A leucine on a helix of the bacterial HicB-like antitoxin domain-containing protein lies in the middle of the site this antibody Fv is modelled against, with charged residues to either side and a short strand nearby. All structures and outcomes here are computed, so statements about binding describe predicted interfaces that no experiment has checked.

The target sequence: MKFNVIVDRDEDGVWIVECPSIPGCVSQGETREKALENIKDAIALCLQVRSEHGLPLTVETHFC

The starting design: VH: EVQLVQSGAEVKKPGESLKISCKGSGYTSTYGFFGWVRQMPGKGLEWMGIIDLYEGLANYSPSFQGQVTISADKSITTAYLQWSSLKASDTAMYYCAREDFFNGPAFAYWGQGTLVTVSS VL: DIVMTQTPLSSPVTLGQPASISCRSSQSLRLGETTNLLSWLQQRPGQPPRLLIYKASNRDSGVPDRFSGSGAGTDFTLKISRVEAEDVGVYYCMQDFKLPWTFGGGTKVEIK

Numbering runs sequentially along each chain and follows no antibody scheme. Antibody residues are marked VH or VL, and unmarked residues belong to the target.

That central leucine is Leu45, and at the start VH Phe33, VL Leu99 and VL Trp101 gather around it. VH CDR2 covers the end of the helix near Val49 and His53, while VH CDR3 reaches toward the strand at Ser27. Each mutant is built on the running best and compared with it.

What happens with VH Ala58 to Thr and VL Gly32 to Asp? The mutant is predicted to bind more tightly and becomes the running best. In CDR1, VL Asp32 forms a salt bridge with Lys40, where glycine had no lasting contact. VH Thr58 keeps the backbone hydrogen bond to His53, while VH Pro105 settles against Asp41 and VH Asn59 leaves Val49. The new charge pair is a plausible cause, though neither swap is tested alone.

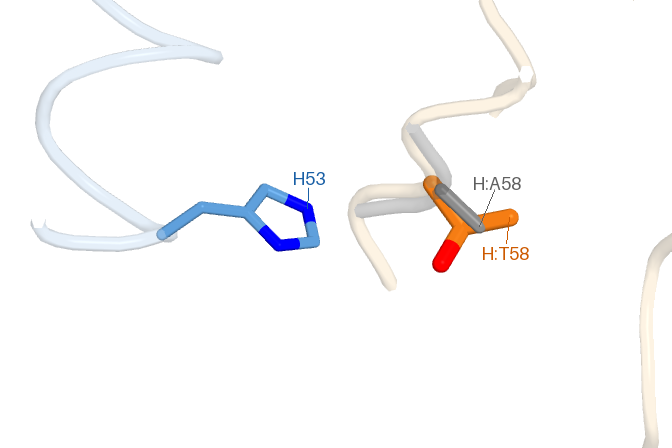
VH Ala58 to Thr beside His53, with the old side chain in gray, the new one in orange and the target in blue. Throughout, dashed lines are the polar contacts of just the one model drawn; only those that persist from model to model count as bonds in the text.

How does VH Glu99 to Thr, in CDR3, fare? It is superior by the score and is carried forward. Neither side chain holds a steady contact with the target, so the contacts do not explain the gain. An indirect effect on the loop's shape or charge is possible.

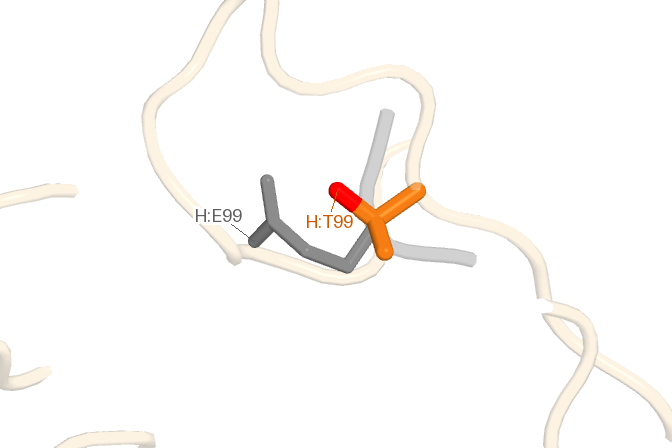
VH Glu99 to Thr, with no target residue near enough to be drawn.

What about VH Gly104 to Leu with VL Phe97 to Tyr, one in each CDR3? Predicted binding weakens, and both are dropped. VH Leu104 rests on Asp41 and Leu45, where glycine only grazed Asn38 and Asp41. However, the backbone hydrogen bonds from VL position 97 to Gln48 and from VH Phe101 to Asn38 disappear, and VH Ile50 loses Leu45. The added bulk may buy its packing by displacing neighbours.

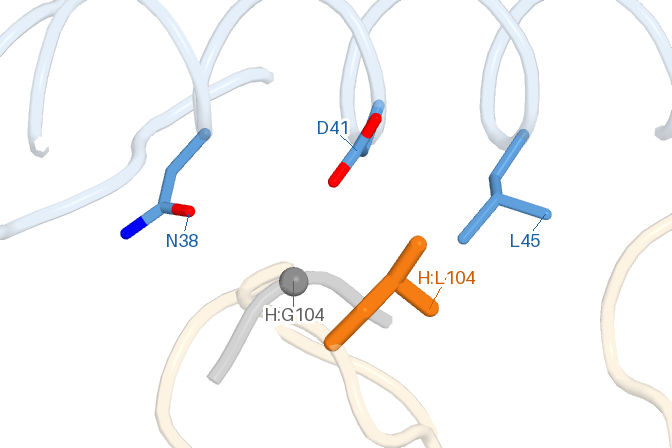
VH Gly104 to Leu, shown with Asn38, Asp41 and Leu45.

How does CDR2 respond to VH Ile50 to Val and VH Leu57 to Asp? This mutant is far inferior by the score, and the running best stands. VH Ile50 had touched Leu45, and VH Leu57 had nestled among Val49, His53 and Leu55. After the swaps, the antibody cannot be placed reliably on the target. A carboxylate is probably costly against that largely hydrophobic patch, though the shorter valine may contribute.

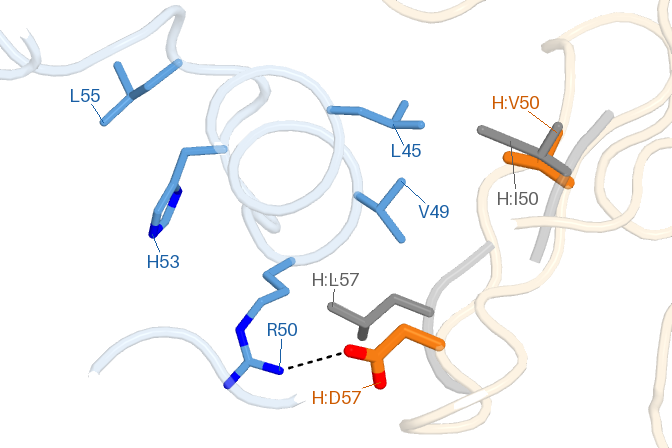
VH Leu57 to Asp and VH Ile50 to Val, with Leu45, Val49, Arg50, His53 and Leu55.

What does VH Phe33 to Thr do in CDR1? It is predicted to bind more weakly, so phenylalanine stays. The ring spans Leu45, Cys46 and Val49, whereas threonine only brushes Leu45. VH Ile50 also slips off Leu45, and VH Phe101 off Asp41. This lone swap suggests that the helix face needs a large nonpolar partner here.

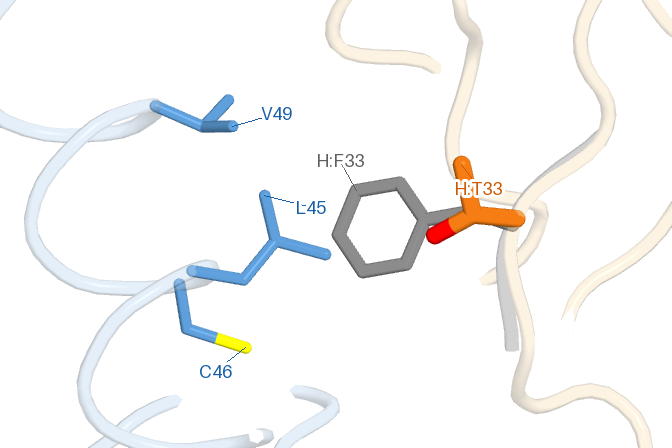
VH Phe33 to Thr, next to Leu45, Cys46 and Val49.

And VH Asn59 to His, in CDR2? The score is essentially unchanged, and the running best keeps asparagine. Histidine preserves the hydrogen bond to Glu52 and adds some packing against it. Both side chains can donate a hydrogen bond to a carboxylate, which may be why they perform alike.

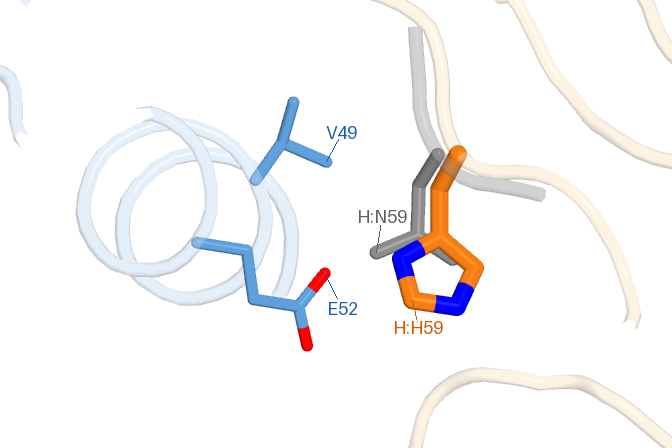
VH Asn59 to His, shown with Val49 and Glu52.

What comes of VH Thr28 to Leu together with VH Thr58 back to Ala? The pair is superior by the score, and both swaps join the running best. VH position 28, in CDR1, has no stable contact before or after. VH position 58 still bonds to His53 through its backbone, which needs no particular side chain. Next door, VH Asn59 regains packing on Val49 and a hydrogen bond to His53. Alanine may let the loop sit better, but its effect cannot be separated from the leucine's.

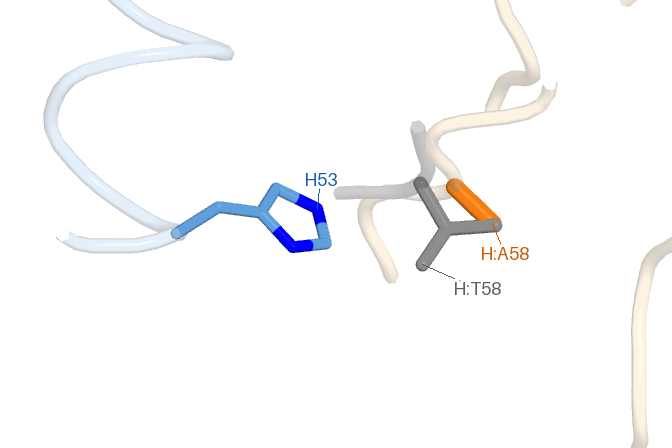
VH Thr58 to Ala, beside His53.

Where do VH Tyr54 to Asp and VH Phe101 to Ile lead? They lead to much weaker predicted binding, and neither is kept. VH Asp54, in CDR2, hydrogen-bonds to the backbone of Gly24 but gives up the tyrosine's packing on Pro23. VH Ile101 touches Ser27 and Gln28, yet lacks the phenylalanine's backbone hydrogen bonds to Gln28 and Asn38 and its reach to Asp41, Ala42 and Leu45. Either set of losses could account for the drop.

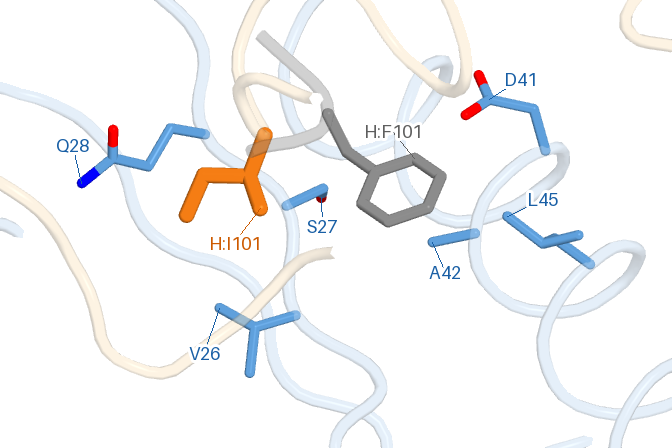
VH Phe101 to Ile, among Val26, Ser27, Gln28, Asp41, Ala42 and Leu45.

What about VH Phe101 to Leu on its own? This mutant is predicted to bind more tightly and takes over as the running best. Leucine also lets go of the helix, but it lies along Val26, Ser27 and Gln28 and keeps the backbone-to-backbone hydrogen bond with Gln28. As in the isoleucine mutant, VH Phe102 picks up Val14 and VL Leu37 picks up Asp41. Leucine branches farther from the backbone than isoleucine and may fit the strand better, although the second swap in that earlier mutant clouds the comparison.

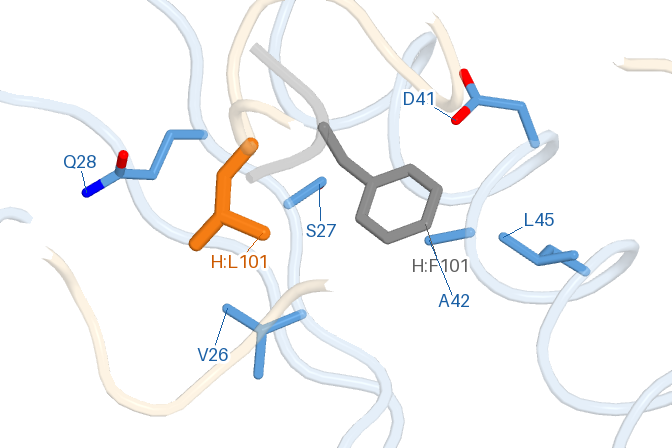
VH Phe101 to Leu, among Val26, Ser27, Gln28, Asp41, Ala42 and Leu45.

How do VL Leu37 to Lys and VL Leu99 to Tyr compare? They are far inferior by the score and are set aside. In CDR1, VL Lys37 trades packing on Asp41 for a salt bridge. In CDR3, VL Tyr99 holds on to Gln48 and Glu52 but loses Leu45 and Val49, and elsewhere VH Leu101 leaves Val26. The new charge pair apparently cannot make up for the lost hydrophobic contact.

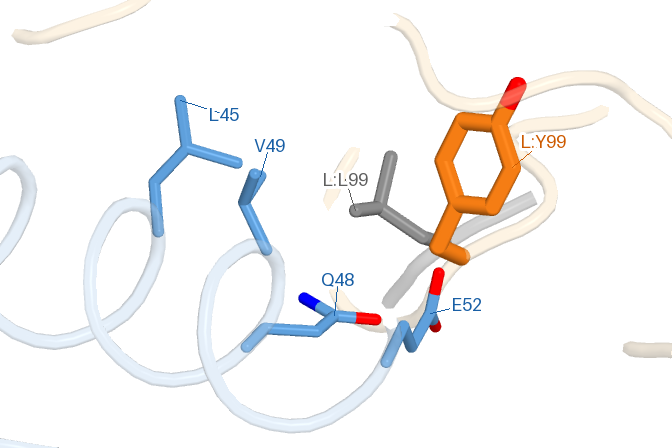
VL Leu99 to Tyr, facing Leu45, Gln48, Val49 and Glu52.

What is the effect of VH Ala58 to Ser with VH Asn59 to Arg? Binding is predicted to be weaker, so the running best is unchanged. Serine keeps the backbone bond to His53. Arginine makes a salt bridge with Glu52 but gives up the asparagine's contacts with Val49 and His53, and VL Leu99 loses Val49 too. The long side chain may fit this corner less well than a compact one.

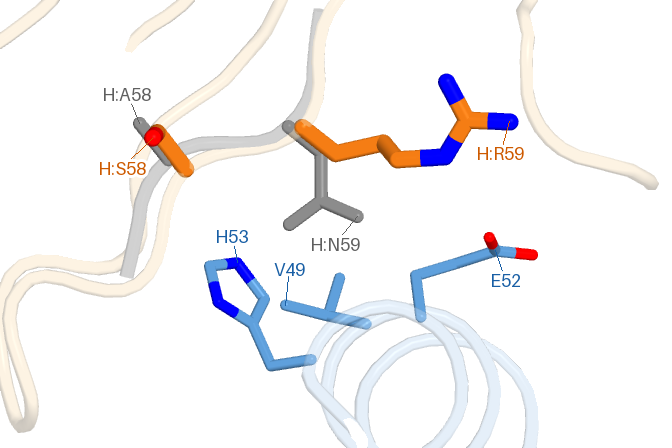
VH Asn59 to Arg and VH Ala58 to Ser, with Val49, Glu52 and His53.

What follows from VL Leu37 to Asn and VL Phe97 to Asn? The mutant comes out about level by the score and is not adopted. VL Asn37 replaces packing on Asp41 with a hydrogen bond, and VL Asn97 retains the backbone bond to Gln48, though VL Leu99 drifts off Val49. The ring at VL position 97 seems dispensable while its backbone bond survives.

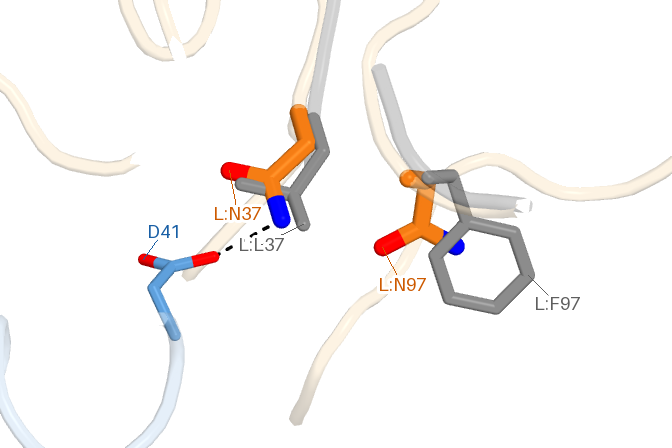
VL Leu37 to Asn and VL Phe97 to Asn, shown with Asp41.

How does CDR3 take VL Lys98 to Val and VL Leu99 to Arg? Predicted binding falls sharply, and both swaps are discarded. VL Lys98 only skimmed Gln48, but VL Leu99 lay against Leu45, Gln48, Val49 and Glu52. The mutant yields no trustworthy arrangement of the complex, so its contacts are unknown. Placing a charge beside Leu45 and Val49 is the likelier problem.

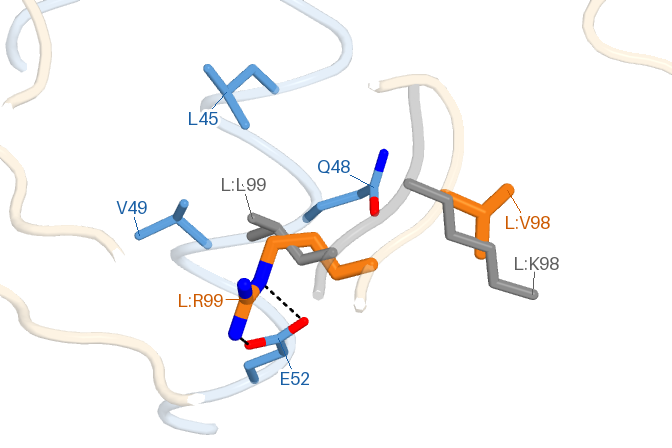
VL Leu99 to Arg and VL Lys98 to Val, with Leu45, Gln48, Val49 and Glu52.

What if VH Tyr54 to Asn is paired with VH Leu101 back to Phe? The result is inferior by the score and is not kept. VH Asn54 touches Gly24 but not Pro23, and its neighbour VH Glu55 loses a salt bridge with Arg50. VH Phe101 returns to the helix at the expense of Val26 and Gln28. Leucine has already outscored phenylalanine there in a single swap, so the reversal probably explains some of the decline.

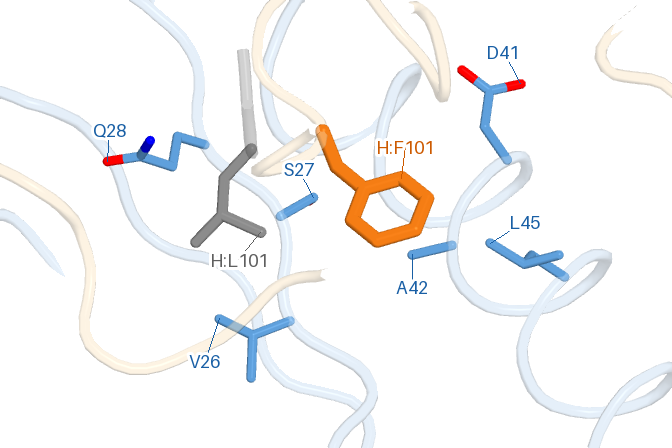
VH Leu101 to Phe, among Val26, Ser27, Gln28, Asp41, Ala42 and Leu45.

How does VH Asn59 to Arg do alongside VL Phe97 to Leu? This mutant is predicted to bind more weakly, leaving the running best in place. VL Leu97 preserves the backbone bond to Gln48. Arginine again pairs with Glu52 while dropping Val49 and His53, and VL Leu99 again loses Val49. The same pattern with a different partner points to the arginine, though it is never tested alone.

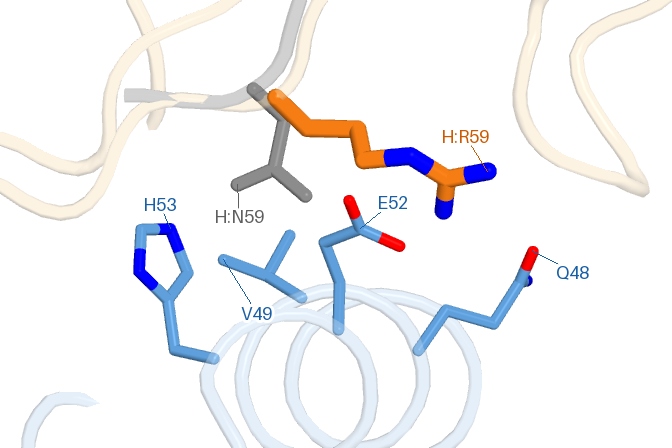
VH Asn59 to Arg, shown with Gln48, Val49, Glu52 and His53.

And VH Pro105 to Glu with VL Leu99 to Val? By the score, the mutant is far inferior, and neither CDR3 swap is retained. No dependable model of the complex emerges. VH Pro105 had rested on Asp41, so glutamate could bring like charges together while loosening the loop. Valine may also be too short to reach Leu45 and Val49 as VL Leu99 did.

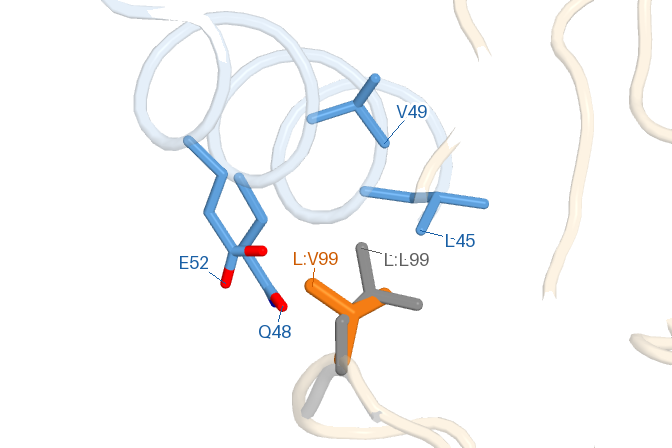
VL Leu99 to Val, facing Leu45, Gln48, Val49 and Glu52.

The best design overall differs from the start by VH Thr28 to Leu, VH Glu99 to Thr, VH Phe101 to Leu and VL Gly32 to Asp. It is far superior to the start by the score, and its interface is predicted with moderate confidence.

Its sequence: VH: EVQLVQSGAEVKKPGESLKISCKGSGYLSTYGFFGWVRQMPGKGLEWMGIIDLYEGLANYSPSFQGQVTISADKSITTAYLQWSSLKASDTAMYYCARTDLFNGPAFAYWGQGTLVTVSS VL: DIVMTQTPLSSPVTLGQPASISCRSSQSLRLDETTNLLSWLQQRPGQPPRLLIYKASNRDSGVPDRFSGSGAGTDFTLKISRVEAEDVGVYYCMQDFKLPWTFGGGTKVEIK

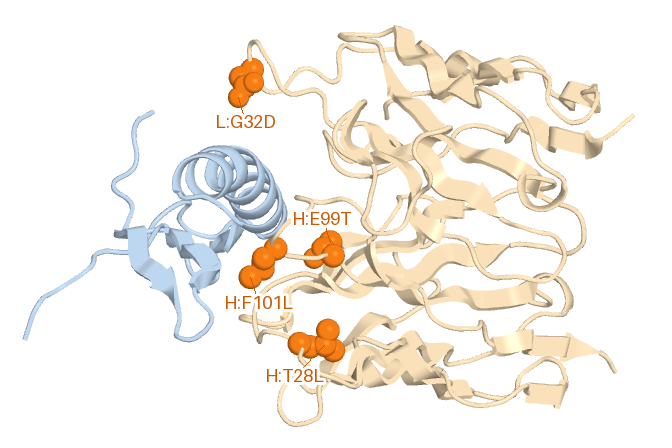
The whole final complex, with the target in pale blue, the antibody in pale orange and the side chains that differ from the start as orange spheres.

For this target, the predictions favor hydrophobic cover over Leu45 and Val49: a large ring at VH position 33, leucines at VH position 57 and VL position 99, and VL Trp101 alongside. On the strand, they favor VH Leu101, which follows Val26 to Gln28 and pairs with the target's backbone. Tyrosine, lying over Pro23 and Gly24, looks the safest choice at VH position 54.

Around that core, the favored design is polar. VL Asp32 meets Lys40, VL Lys55 meets Asp41 and VH Glu55 meets Arg50, while a compact hydrogen-bond donor at VH position 59, asparagine or histidine, serves Glu52. VH position 58 and VL position 97 work through their backbones and appear more tolerant, provided those bonds hold. Threonine is preferred to glutamate at VH position 99 even without a steady contact.

The predictions argue against shrinking VH Phe33. Less certainly, since these swaps come in pairs, they also disfavor charges on the hydrophobic patch, replacements for VL Leu99, arginine at VH position 59 and an acid facing Asp41. A new salt bridge looks most useful at the rim, where it can be added without giving up the core packing.